Edits to a minibinder against a methyltransferase type 11 domain-containing protein

Target sequence: MPGWKKDNYWSKFAKSYDEATEYVVGKPLRQAVRARLLQEGGLGRLVEFGCGTGFFTEAIAEKAVHVLATDISSEMLQVAGERLARFHNITLQVADCRKTGYSSRTFDTVLVVNVLQTIDKPSLVLKESSRILRSGGLLLVISYTDYGLSLLEKMIIGIRYFTVFGLPPIGRIRNFSPAEMERLVEREGFEVLQSELIGGKPKAIYLKARSTPAASSGRRFVEGC

Starting binder: MKKVRLKLNKEQLLERQLYDEKTQAEIQEIEAELIKIKKGYAQVFIKEKGMIPGVPKENVEEI

Nothing here is measured: all structures and effects on binding are computed predictions.

1. Change: F45L. Predicted effect on the binder's hold on the target: about the same. Binder Phe45, on strand 3, rests against target Gly3 and Trp4, while leucine finds no lasting contact. The ring's packing therefore seems to contribute little. The starting design remains the parent, the design on which the next edit is made.

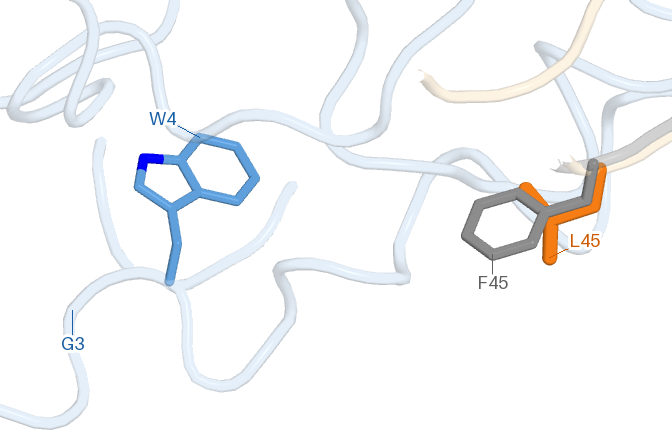
F45L beside target Gly3 and Trp4, with the old side chain gray, the new one orange and target residues blue. Each close-up shows one of several predicted models, with close polar atoms joined by dashes; the discussion ignores those that don't recur across predictions.

2. Basically, M51E pushes predicted binding downward. Binder Met51, on strand 4, lies against target Leu77 and Leu92 and shares a backbone hydrogen bond with the latter. Glutamate keeps the bond and the packing on target Leu92 but loses Leu77. A charged group is probably a poor substitute for methionine beside these nonpolar side chains. The parent stays.

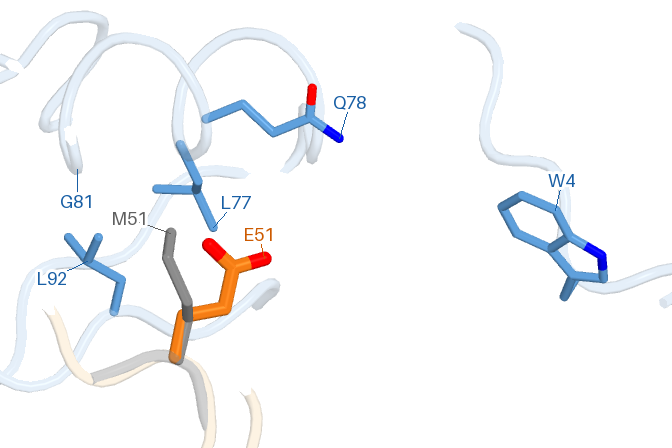
M51E with target Trp4, Leu77, Gln78, Gly81 and Leu92.

3. The model says I35L leaves the interface with the target intact. On binder strand 2, isoleucine and leucine both touch target Trp4. They match in size and are similarly hydrophobic, so moving the branch point apparently matters little. The edit is not kept.

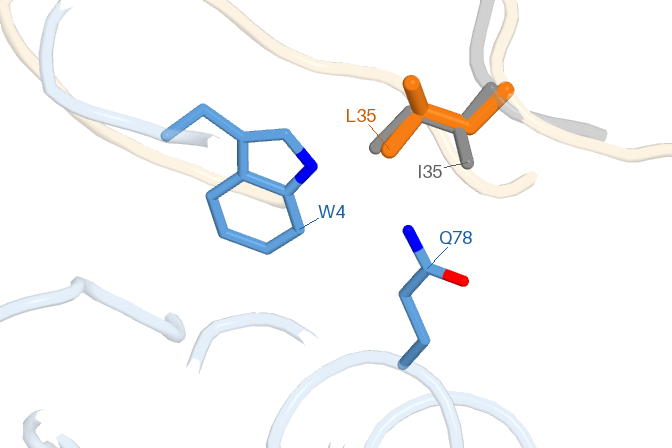
I35L with target Trp4 and Gln78.

4. Following M1F, predicted binding is essentially unaltered. The binder's N-terminal Met1 has no stable partner, whereas phenylalanine reaches the target's own Met1 and Pro2. Packing between chain ends may be too mobile to add much, and the parent is unchanged.

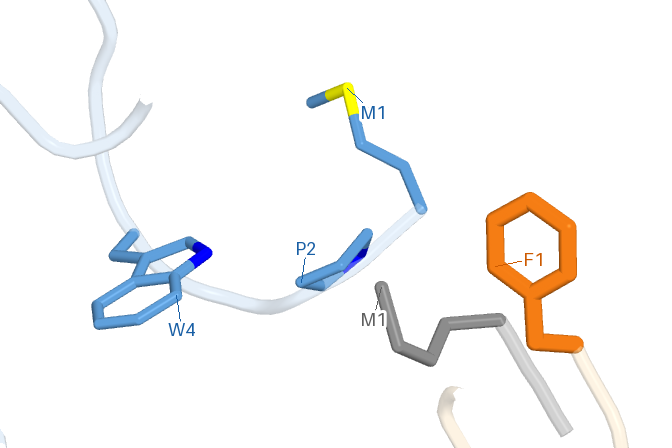
Binder edit M1F with target Met1, Pro2 and Trp4.

5. Change: Q17E. Predicted effect on the binder's hold: tighter. Gln17, in a binder loop, leans on target His66. Glutamate preserves that contact and also packs against target Arg45, forming a salt bridge with it. Elsewhere, binder Gln43 gains a hydrogen bond to the backbone of target Gly81. The likely benefit is a complementary charge with almost no change in shape. This candidate becomes the parent.

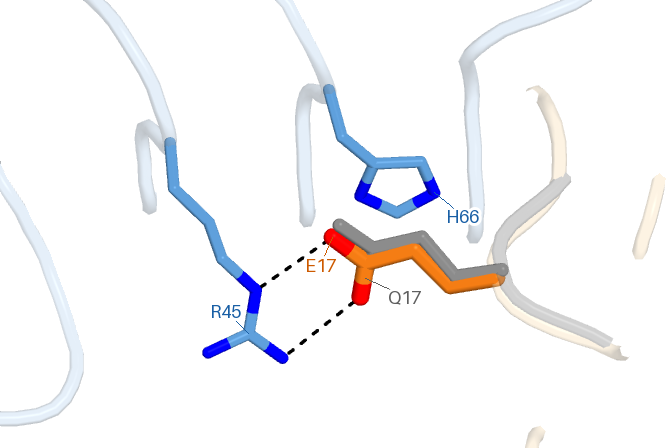
Q17E with target Arg45 and His66.

6. P53L pushes predicted binding sharply downward. Binder Pro53, in the loop after strand 4, nestles against target Gly81, Ile90 and Leu92. With leucine, the binder cannot be placed reliably, so there are no new contacts to interpret. Since leucine is also nonpolar, proline's compact ring or its restraint on the backbone may be what counts. The edit is dropped.

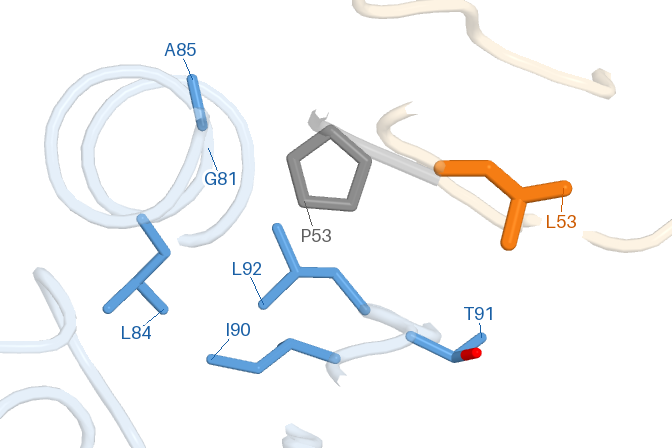
P53L with target Gly81, Leu84, Ile90 and Leu92.

7. The model says I35V leaves the interface about as strong as the parent's. Shortening binder Ile35 to valine removes its contact with target Trp4, while binder Gly54 picks up a backbone hydrogen bond with target Ala85. Either these changes offset each other or neither matters much. The parent keeps isoleucine.

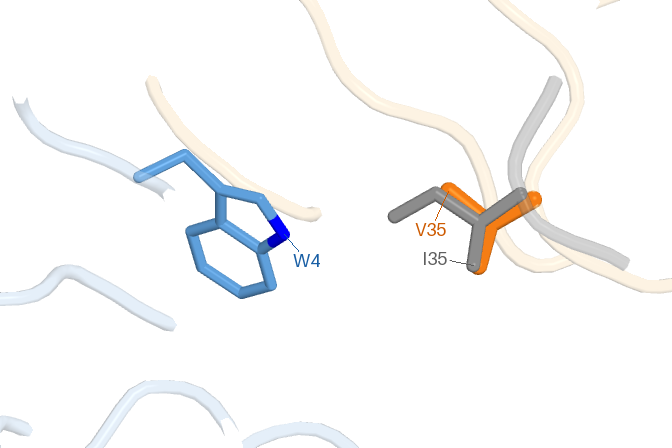
I35V with target Trp4.

8. Following F45D, predicted binding is greatly reduced. Aspartate loses the packing of binder Phe45 on target Trp4, but leucine lost it harmlessly, which points to the new charge as the problem. Contacts along binder helix 1 also rearrange: Glu15 leaves target His88 for His66, binder Arg16 trades packing on target His88 for a hydrogen bond to its backbone, and the backbone of binder Leu14 bonds to target Arg45. The candidate is set aside.

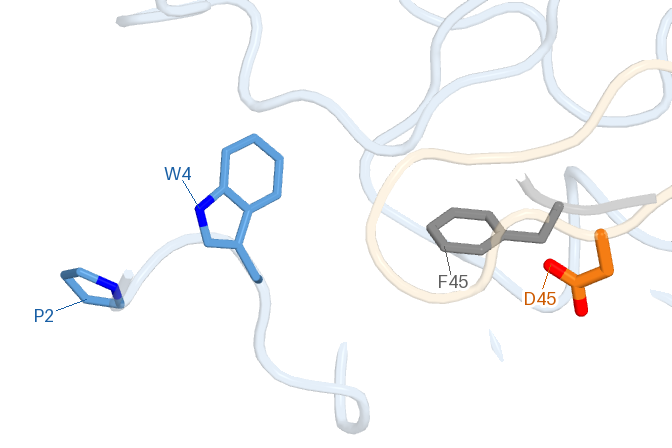
F45D with target Pro2 and Trp4.

9. Change: G54I. Predicted effect on the binder's hold: much looser. Binder Gly54, in the loop beside Pro53, only grazes target Ala85, Phe87 and His88, and isoleucine yields no trustworthy arrangement of the complex. Glycine can adopt backbone angles that a beta-branched residue resists, which could make it important despite so little contact. The parent stands.

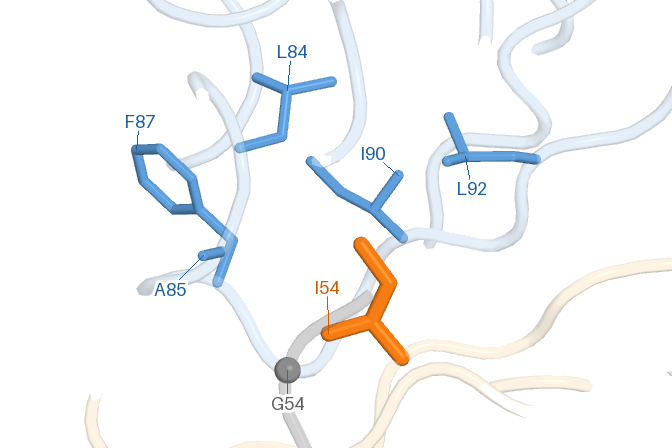
G54I with target Leu84, Ala85, Phe87, Ile90 and Leu92.

10. Basically, E15I drives predicted binding far downward. Binder Glu15, on helix 1, packs against and hydrogen-bonds to target His88, while isoleucine holds no steady contact. Binder Arg16 also loses target His88, and binder Ile35 loses target Trp4. New contacts, including binder Leu14 with target His66, do not compensate. The long polar side chain seems to help seat the helix, and it is retained.

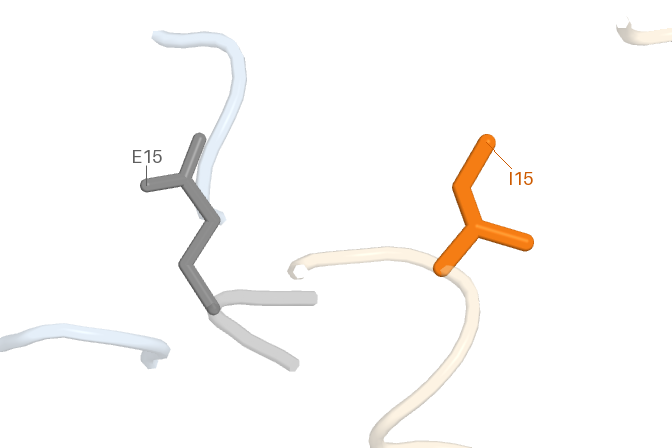
E15I with the parent overlaid on the candidate's pose and no target residue near enough to draw.

11. The model says E15P greatly weakens the interface. The binder shifts, and proline meets target His66 and Thr91 instead of His88. Binder Glu17 loses its salt bridge to target Arg45, while binder Arg16 leaves target His88 and brings its positive charge close to that same arginine. Proline may distort helix 1, replacing an attraction with a repulsion. The edit is discarded.

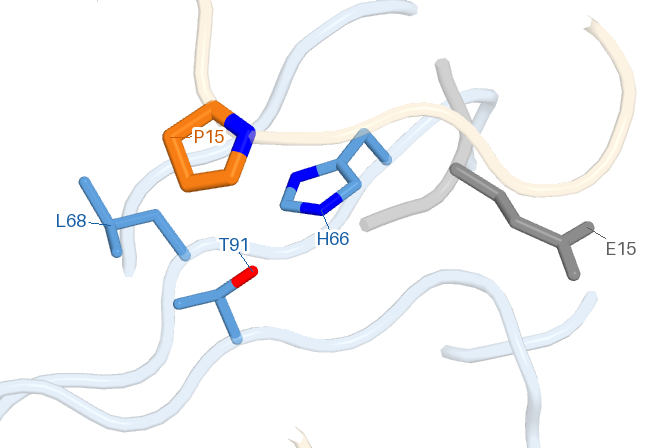
E15P with target His66, Leu68 and Thr91, the parent overlaid on the candidate's pose.

12. Following P53Y, predicted binding is severely reduced. Where binder Pro53 fits against target Gly81, Ile90 and Leu92, tyrosine gives no dependable pose, so contacts cannot explain the result. With both an aliphatic and an aromatic replacement faring badly, a need for a small, rigid residue looks more plausible. Proline stays.

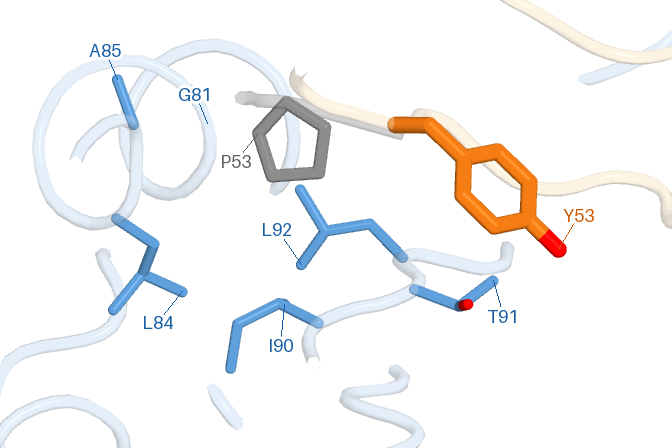
P53Y overlaid on the parent's pose, with target Gly81, Leu84, Ile90 and Leu92.

13. Change: G54W. Predicted effect on the binder's hold: looser. In place of glycine's light contacts, tryptophan hydrogen-bonds to the backbone of target Gly81, and the binder moves. Binder Glu17 and Gln43 gain hydrogen bonds to target His66 and the Gln78 backbone respectively, but binder Glu15 and Arg16 lose target His88. Tryptophan costs less than the smaller isoleucine, so backbone geometry probably matters as well as bulk. The parent keeps glycine.

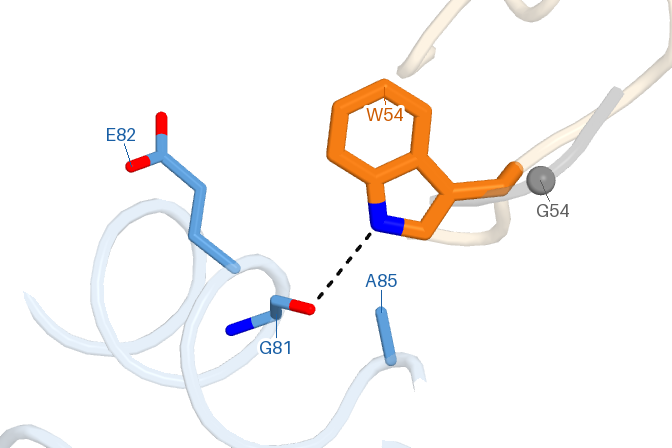
G54W with target Gly81, Glu82 and Ala85, the parent overlaid on the candidate's pose.

14. E17F pushes predicted binding steeply downward. Phenylalanine gives up the salt bridge and packing between binder Glu17 and target Arg45, and merely brushes target His66. Binder Glu15 also loses target His88. Together with the earlier gain from Q17E, this suggests that the site rewards negative charge, for which an aromatic surface is no substitute. The edit is not carried forward.

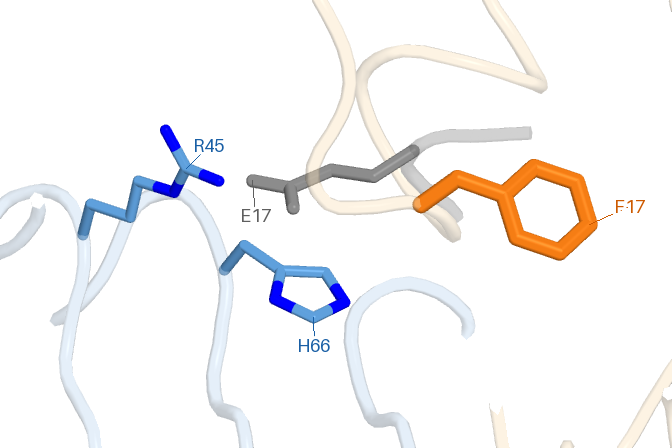
E17F with target Arg45 and His66.

15. The model says Q43L strengthens the interface. Binder Gln43, on strand 3, touches target Gly81 and hydrogen-bonds to its backbone; leucine keeps only the packing. Binder Lys36 and Met51 gain contact with target Glu82 and Gln78 respectively, and binder Gly54 forms a backbone hydrogen bond with target Ala85. Binder Ile35 and Phe45 leave target Trp4, and binder Glu15 loses its hydrogen bond to target His88, so that bond appears dispensable. Leucine may be better suited to covering the flat surface at a glycine. This candidate is the new parent.

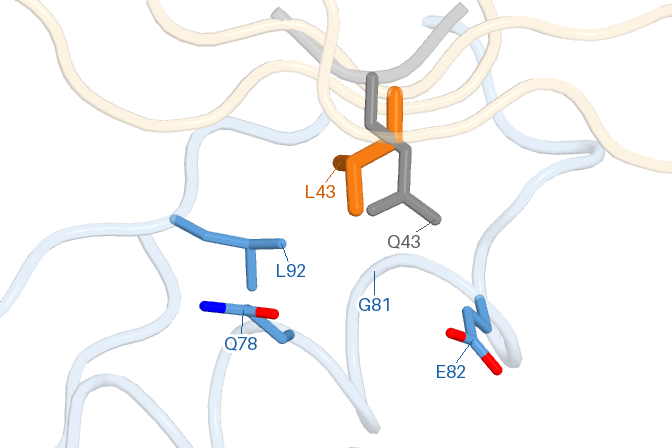
Q43L with target Gln78, Gly81, Glu82 and Leu92.

16. Following K38V, predicted binding is enhanced. Binder Lys38, on strand 2, forms a salt bridge with target Glu82 in the starting design but hardly reaches it in the parent. Valine instead sits against target Ala85, and binder Tyr41 gains contact with target Arg86. A short, strand-favoring hydrophobic residue seems more useful here than a loosely engaged charge. The edit joins the parent.

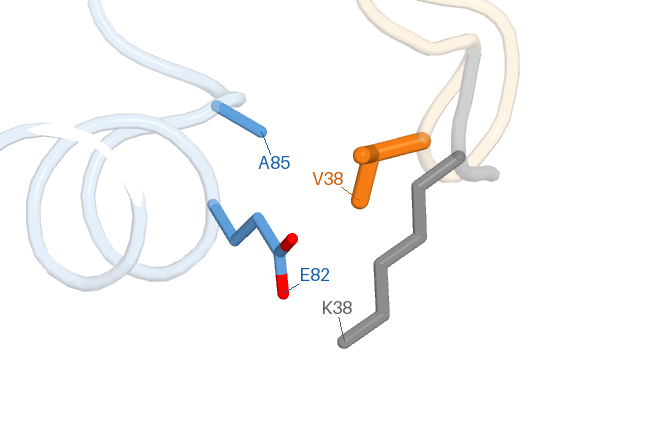
K38V with target Glu82 and Ala85.

17. Change: F45S. Predicted effect on the binder's hold: neither appreciably tighter nor looser. Binder Phe45 touches target Trp4 again in this parent, and serine lets that contact go. With leucine and a small polar residue both tolerated, the aspartate penalty more likely reflects charge than loss of the ring. The parent is retained.

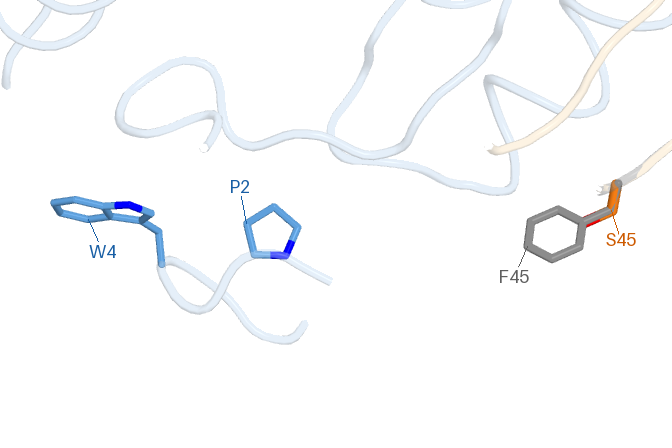
F45S with target Pro2 and Trp4.

The best design overall carries Q17E/K38V/Q43L. Its interface is modelled with confidence, and it is predicted to bind far better than the starting design.

Final binder: MKKVRLKLNKEQLLERELYDEKTQAEIQEIEAELIKIVKGYALVFIKEKGMIPGVPKENVEEI

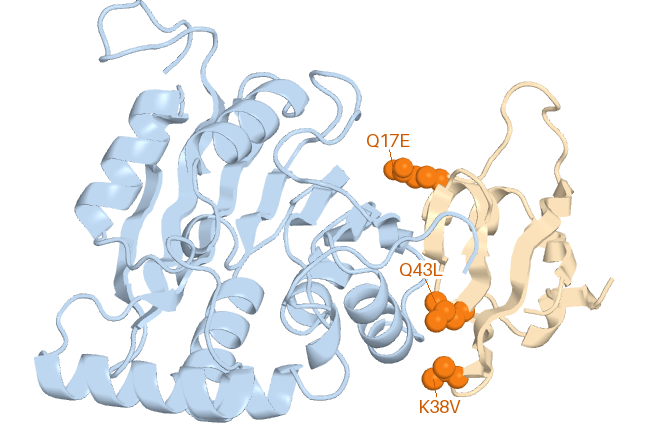
The final complex, with the target pale blue, the binder pale orange and side chains that differ from the start as orange spheres.

The predictions favor a binder that combines close nonpolar packing with a well-placed charge. At binder position 17 they prefer glutamate, paired with target Arg45. Facing the target helix and the loop after it, they prefer modest hydrophobic side chains: binder Leu43 over target Gly81 and binder Val38 against target Ala85. Binder Met51 supplies a flexible nonpolar side chain for target Leu77 and Leu92, along with backbone pairing to the latter. Binder Pro53 and Gly54 are best preserved, probably for the loop shape they allow, as is binder Glu15 against target His88.

The predictions disfavor acidic residues at binder positions 45 and 51, larger side chains at 53 and 54, isoleucine or proline at 15, and phenylalanine at 17. Binder positions 1, 35 and 45, near the target's N-terminus, tolerate the uncharged replacements tried but gain nothing clear from them.